The surface our binder covers is a largely hydrophobic stretch of strands and neighboring loops, where leucine, isoleucine and phenylalanine side chains lie among a few polar and charged ones. It belongs to a DUF2190 domain-containing protein from Sphingomonadales, and the binder is a nanobody.

The target sequence: MQKKPILTLSVAAAEALTKNRFVSHDGSQTGAGEKAFGVAPYDVAAGEAAPLDVIGTTLLELGGTVTVGMGLKADASGRAVDHGGAGSLNARALQAGAIGDVVEAILIP

The starting nanobody: EVQLVESGGGLVQPGGSLRLSCAASGRTDDISFMAWFRQAPGQEREFVAGIIWRRGRMLYADSVRGRFTNSRDNSKNTLYLQMNSLRAEDTAVYYCAALLQSAIDRGEVSEETLYWGQGTLVTVSS

Modelled complex:
Amino acid sequence: MQKKPILTLSVAAAEALTKNRFVSHDGSQTGAGEKAFGVAPYDVAAGEAAPLDVIGTTLLELGGTVTVGMGLKADASGRAVDHGGAGSLNARALQAGAIGDVVEAILIP
Amino acid sequence: EVQLVESGGGLVQPGGSLRLSCAASGRTDDISFMAWFRQAPGQEREFVAGIIWRRGRMLYADSVRGRFTNSRDNSKNTLYLQMNSLRAEDTAVYYCAALLQSAIDRGEVSEETLYWGQGTLVTVSS
């Protein structure tokens, strides 16, 4: 499984962050339907510097069934789920998968 | 299909200021992200400052935060970088880069699919 980030930026983690999930600009784990700033490549403890993939492709844990090309939003735990036409569009899947899978996705800034 | 032209580089003393411009032309309505990168001799190219175009979110590398200010003029598709309190370590060629939404839509995002200007030299020297 590969990713190709173009830009990785650090934020201070406002809470414990789980790898391969969306992270918001304020350093929190992105909530349901909220706009993400980037994705953390590994778990980060609260208060630590979190390197986030911001531009390019990244690896995302799925919170539901996803098909290739599907628009993705965050669920309540910051996992990628079908955007379904509501909430913030955070990424587009490059691979298909099911809940708990990790897939490559392109970030939509 | 986007062309980027940087200007405003030059020689300046430590503590001085410069303002860089990056004028975009072509398919400018398709721009998603624009940014300044820099490369000093013997160093890897590094991010300096950028903007998520439609959201207006300004991004800064830690090394320039508080000294450099990003700005834009949507009517002219121009990205500016106001550089204050310049230091010798800011010496580099500064490049403008753009990412198009169409590249995102095709899943083709890499350094090779970014559009780059030719660069403008900034020298900070006593």

Numbering runs sequentially along each chain and follows no antibody scheme. Every structure and effect on binding here is computed, and none has been tested experimentally. Each candidate is made from the baseline, the best design so far, and compared with it.

Is mutating serine 110 to asparagine, in the binder's CDR3, expected to increase affinity? No, no change is expected. Either side chain only grazes target Ile6, so exchanging these small polar residues probably alters little. Serine stays.

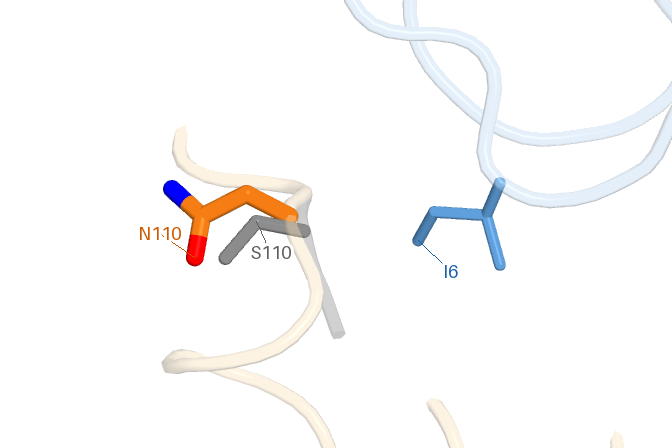
Serine 110 to asparagine beside target Ile6, with the old side chain gray, the new one orange and the target blue. Here and below, any dashes link polar atoms that lie close in one sampled model; some don't hold up in repeat predictions, and the text doesn't count them.

Is arginine 54 to serine, in CDR2, tolerated without loss of affinity? Yes, predicted affinity is about unchanged. The arginine has no stable partner on the target, and serine merely brushes target Pro109. We keep arginine.

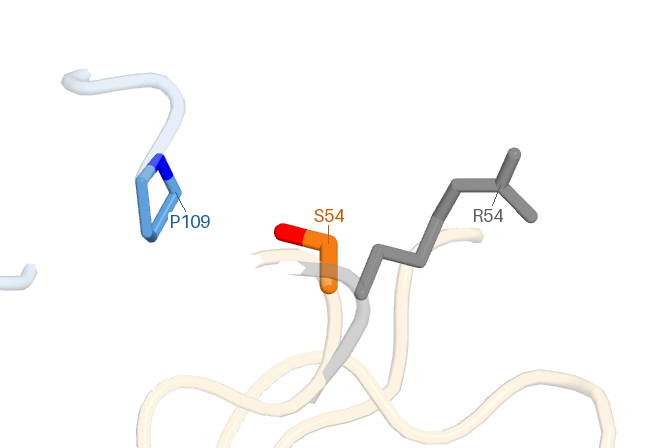
Arginine 54 to serine, with target Pro109.

How would phenylalanine 33 to isoleucine, in CDR1, change the interaction? It is predicted to weaken it greatly. The ring rests against target Leu7 and Ile55, whereas isoleucine keeps Ile55, picks up Pro109 and loses Leu7. The shorter, branched side chain apparently cannot span the same hydrophobic patch.

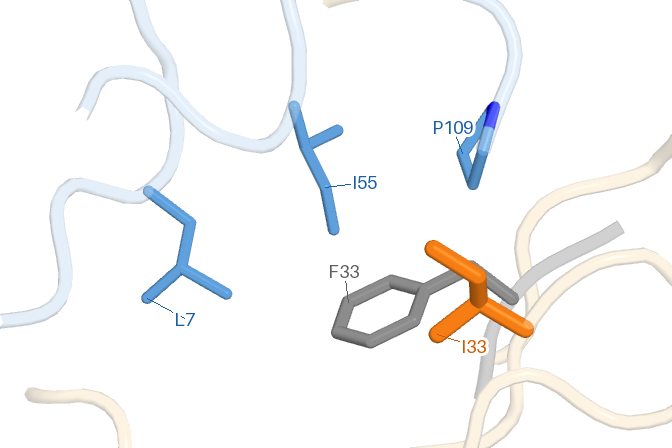
Phenylalanine 33 to isoleucine, with target Leu7, Ile55 and Pro109.

How does arginine 57 to leucine, in CDR2, fare against the baseline? It is predicted to fare better, and leucine is carried forward. Both residues lie against target His25 and Phe37. A compact, uncharged side chain may suit those rings, though the unchanged contacts do not establish why.

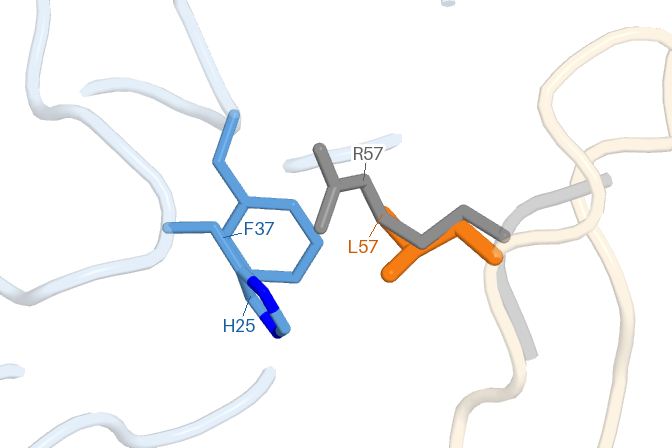
Arginine 57 to leucine, with target His25 and Phe37.

Are serine 32 to valine in CDR1 and glutamate 108 to aspartate in CDR3 together expected to increase affinity? Yes, an increase is expected, and both join the baseline. Before and after, position 32 only skims target Pro109, and position 108 target Ile106. Elsewhere, binder Ile104 gains target Ile108, while binder Val109 loses target Ile6. CDR3 may be settling differently, but we cannot credit either mutation alone.

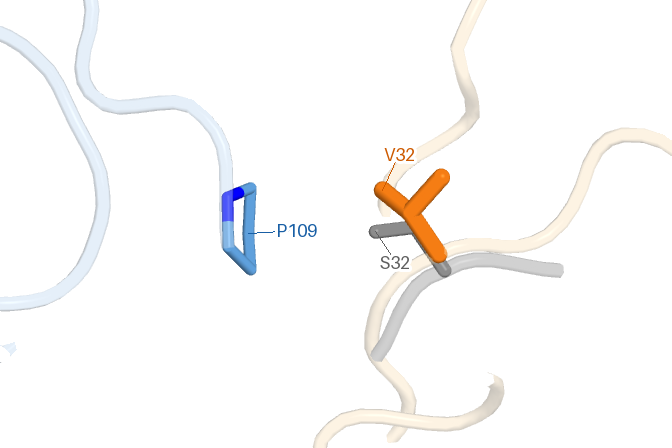
Serine 32 to valine, with target Pro109.

Is the reversal, leucine 57 to arginine, now tolerated? Yes, with modeled affinity about the same. Arginine again meets target His25 and Phe37. Leucine stays, but its earlier advantage does not show in this background, so we should not treat it as essential.

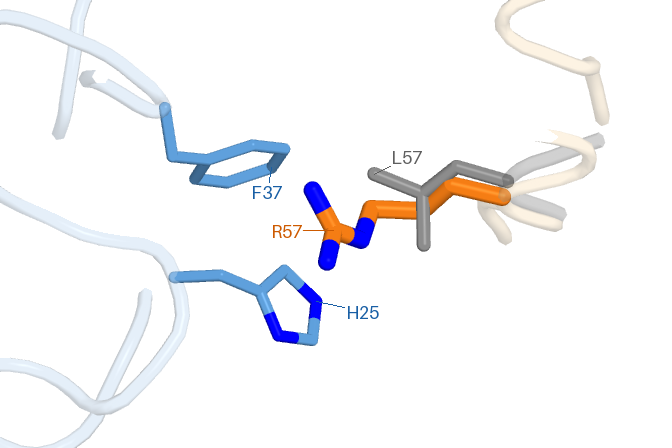
Leucine 57 to arginine, with target His25 and Phe37.

How would isoleucine 104 to asparagine and valine 109 to leucine, both in CDR3, change the interaction? They are predicted to weaken it severely. In the baseline, Ile104 sits against target Ile106 and Ile108, and Val109 against target Gly56 and Ile106. The candidate cannot be placed reliably on the target, so its contacts are unknown. A polar amide on hydrophobic ground could be responsible, as could crowding by leucine.

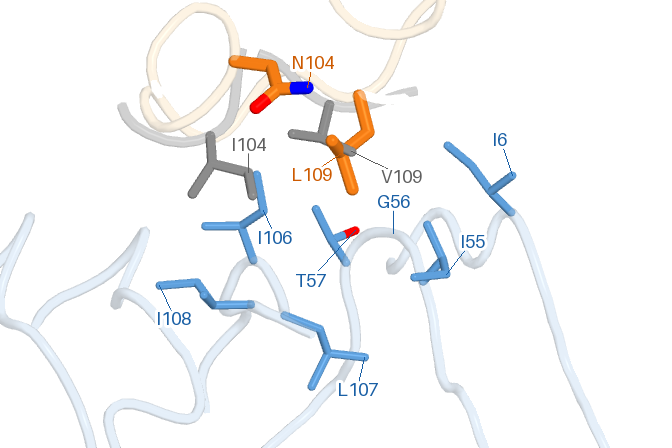
Isoleucine 104 to asparagine and valine 109 to leucine, with target residues including Gly56, Ile106 and Ile108.

How does leucine 59 to serine, in CDR2, compare with the baseline? It fares far worse in the prediction. Leucine presses against target Leu9 and Phe37, while serine hardly reaches them or His25. Binder Arg55 gains a hydrogen bond to the backbone of target Ala36, and binder Leu99 meets target Ile55, but these seem poor compensation for the lost hydrophobic packing.

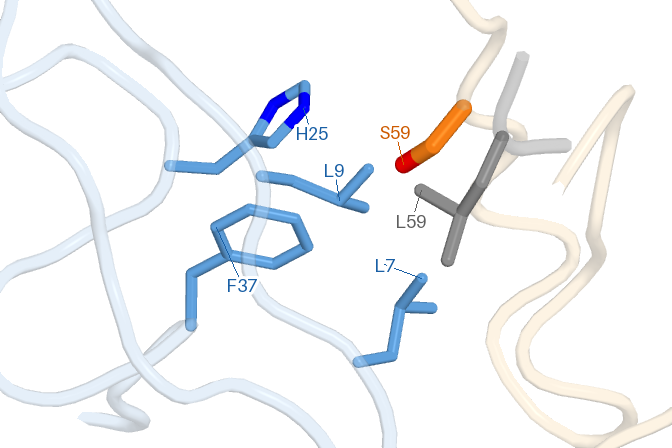
Leucine 59 to serine, with target Leu7, Leu9, His25 and Phe37.

Should we expect higher affinity from aspartate 105 to asparagine with valine 109 to methionine, in CDR3? No, a decrease is expected. Position 105 remains in glancing contact with target Arg92. Methionine keeps valine's target partners, Gly56 and Ile106, and adds Ile6 and Thr57. Touching more residues need not mean fitting better, although this pair alone cannot tell us which mutation is costly.

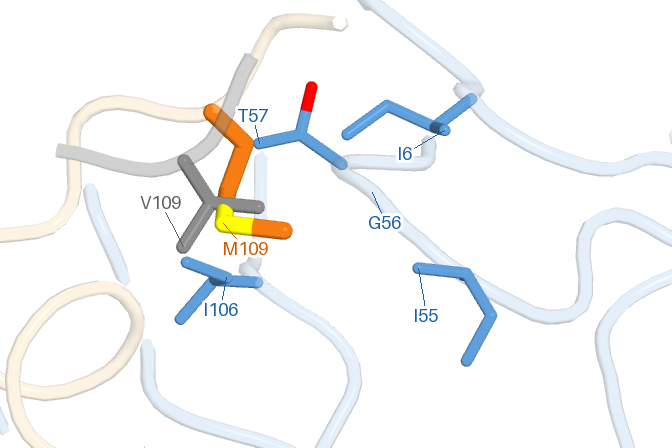
Valine 109 to methionine, with target Ile6, Ile55, Gly56, Thr57 and Ile106.

Are isoleucine 52 to valine and arginine 55 to proline tolerated together in CDR2? No, predicted affinity falls. Valine preserves the contact with target Pro109, but proline gives up arginine's packing against target Lys35. That loss, proline's constraint on the backbone or valine's smaller size could each contribute.

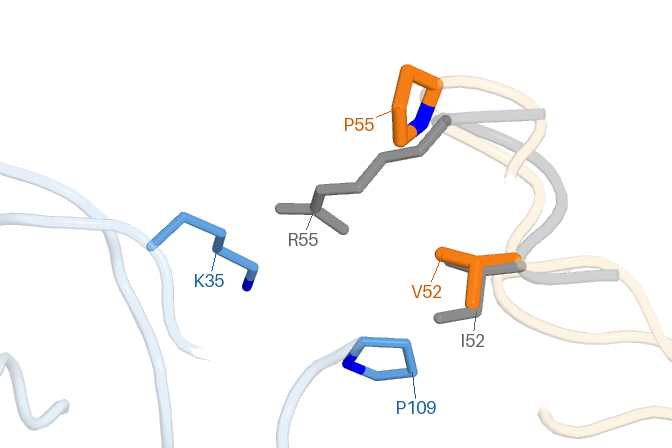
Isoleucine 52 to valine and arginine 55 to proline, with target Lys35 and Pro109.

What would leucine 59 to phenylalanine do to the interaction? In the model, it weakens it greatly. The ring retains target Leu9 and Phe37 and also reaches Leu7, so no lost contact explains the result. Perhaps it is too bulky or too flat to sit comfortably here.

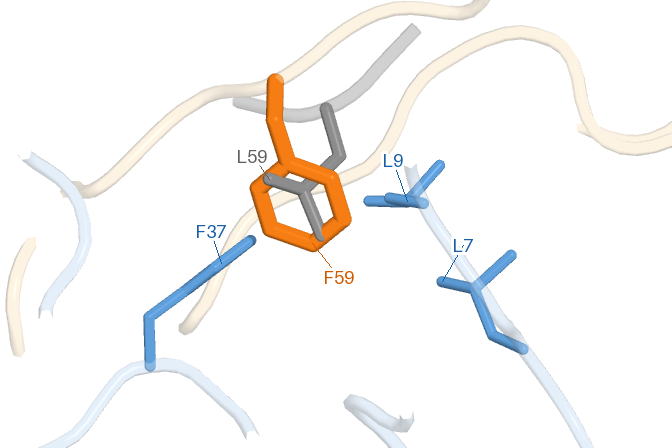
Leucine 59 to phenylalanine, with target Leu7, Leu9 and Phe37.

And how does leucine 59 to isoleucine fare? It is predicted to fare worse than the baseline. The size is the same, and so are the target partners, Leu9 and Phe37, but isoleucine branches closer to the backbone. Taken with serine and phenylalanine, this suggests that the site selects for shape as well as hydrophobicity.

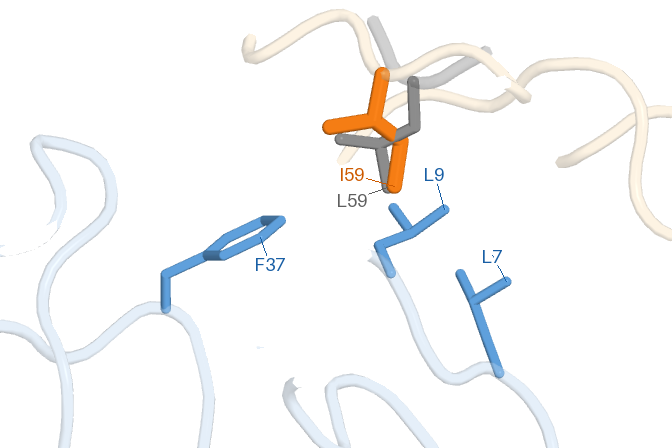
Leucine 59 to isoleucine, with target Leu7, Leu9 and Phe37.

Is glycine 107 to leucine, in CDR3, expected to raise affinity? Yes, a rise is expected, and this candidate becomes the baseline. Glycine, lacking a side chain, only brushes target Leu94 and Ile106. Leucine nestles against these as well as Gly69 and Arg92, and binder Ile104 now also leans on that arginine. The new side chain probably fills space that was left open.

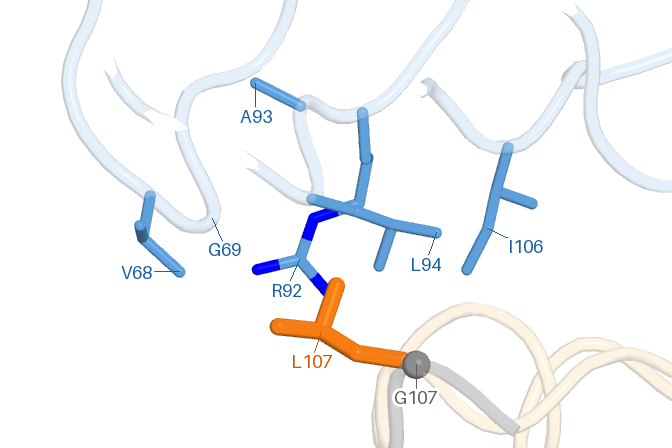
Glycine 107 to leucine, with target residues including Gly69, Arg92, Leu94 and Ile106.

Is leucine 107 to tyrosine tolerated? No, modeled affinity drops. Tyrosine keeps target Arg92, Leu94 and Ile106 but loses Gly69. The baseline's backbone hydrogen bonds from binder Ile104 and Asp105 to target Arg92 also disappear, along with Ile104's packing there. Binder Arg55, Leu99 and Val109 gain contacts with target Ala36, Ile55 and Ile6, respectively, which suggests that the larger ring shifts how the binder sits.

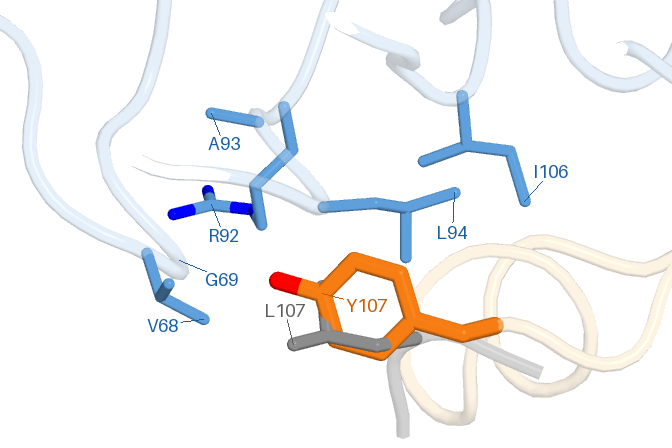
Leucine 107 to tyrosine, with target residues including Gly69, Arg92, Leu94 and Ile106.

How would valine 109 to proline change the interaction? It is predicted to weaken it. This CDR3 position trades target Ile106 for Leu94. Again the backbone hydrogen bonds to target Arg92 are lost, as is Ile104's packing against it. Binder Asp105 gains a salt bridge to that arginine, and binder Leu99 reaches target Ile55 and Pro109, but proline may bend the loop away from a better fit.

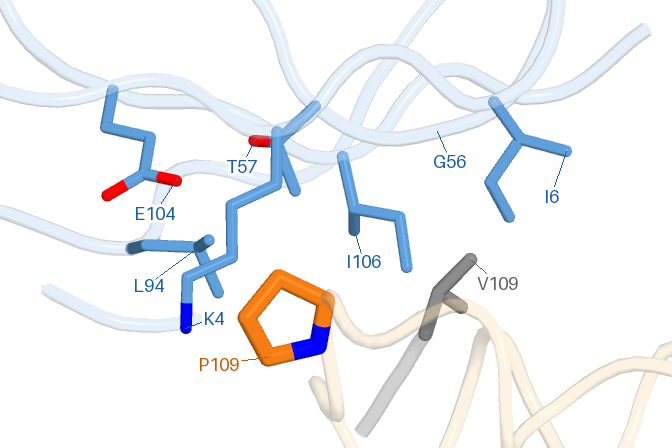
Valine 109 to proline, with target residues including Ile6, Gly56, Leu94 and Ile106.

How does methionine 58 to leucine, in CDR2, compare with the baseline? It fares about equally in the prediction. Although its neighbors on either side engage the target, position 58 makes no lasting contact with either side chain. Methionine stays.

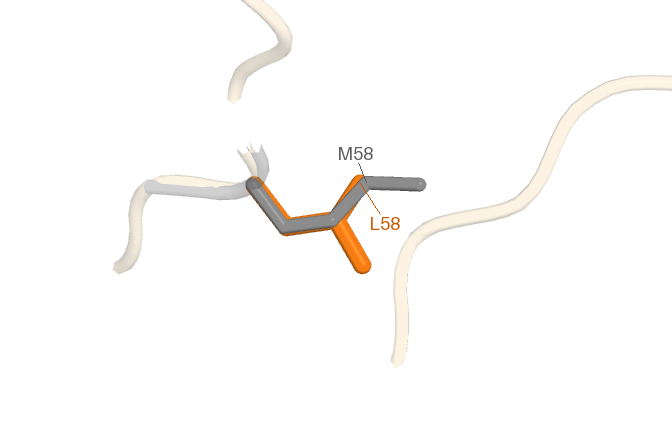
Methionine 58 to leucine, with no target residue close enough to draw.

Is aspartate 29 to phenylalanine, in CDR1, expected to increase affinity? No, it is expected to stay about level, and we keep aspartate. Neither residue holds a contact with the target. Elsewhere, binder Asp105 gains a salt bridge to target Arg92 while binder Ile104 loses its backbone hydrogen bond there, so that bond alone seems not to be decisive.

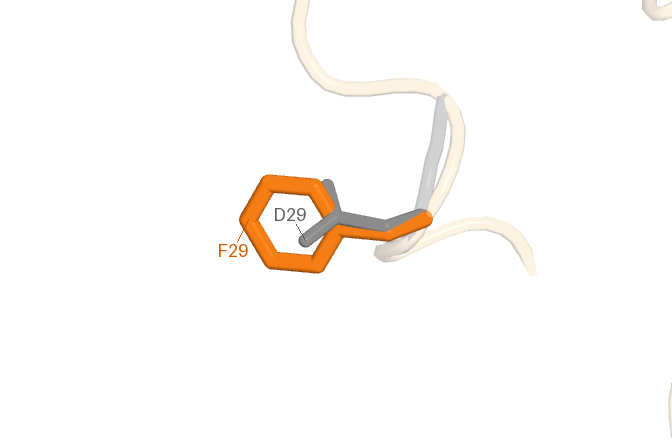
Aspartate 29 to phenylalanine, with no target residue close enough to draw.

Is aspartate 105 to asparagine tolerated on its own? Yes, computed affinity is about unchanged, and the baseline stands. The backbone hydrogen bond to target Arg92 survives, as it needs no side-chain charge, and binder Arg55 leaves target Lys35 at no evident cost. This points to methionine 109 as the likelier problem in the earlier pair, though the baseline has since changed.

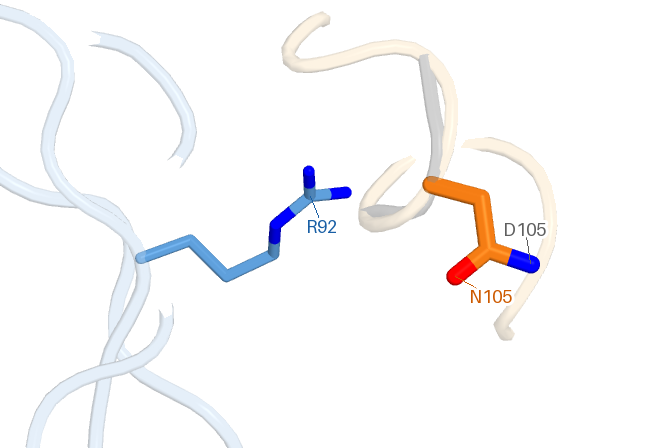
Aspartate 105 to asparagine, with target Arg92.

The best design therefore carries serine 32 to valine, arginine 57 to leucine, glycine 107 to leucine and glutamate 108 to aspartate. It is predicted to bind far better than the starting nanobody, and its interface is modeled with confidence.

Its sequence: EVQLVESGGGLVQPGGSLRLSCAASGRTDDIVFMAWFRQAPGQEREFVAGIIWRRGLMLYADSVRGRFTNSRDNSKNTLYLQMNSLRAEDTAVYYCAALLQSAIDRLDVSEETLYWGQGTLVTVSS

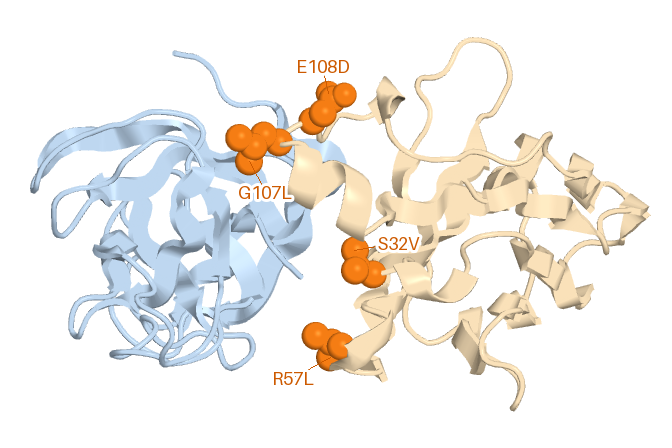
The final complex, with the target pale blue, the binder pale orange and the side chains that differ from the start as orange spheres.

So what does this target want from a binder? The predictions favor hydrophobic side chains of the right shape: phenylalanine at 33 across target Leu7 and Ile55, leucine at 59 against target Leu9 and Phe37, and leucine at 107 among target Gly69, Arg92, Leu94 and Ile106. They also favor keeping binder Ile104 and Val109 on target Ile106, with the CDR3 backbone within hydrogen-bonding reach of target Arg92. Binder Val32 and Ile52 cover target Pro109. Binder Phe47, in the framework, covers target Leu7 and Leu9, and binder Leu114 covers target Ile6, though neither is varied here.

The predictions are more relaxed about binder position 57, where leucine's edge over arginine depends on the background, and about the mutations tried at 29, 54, 58, 105 and 110. They argue against shrinking 33 to isoleucine, changing the size or branching of 59, enlarging 107 to tyrosine, and putting proline, or probably a longer side chain, at 109.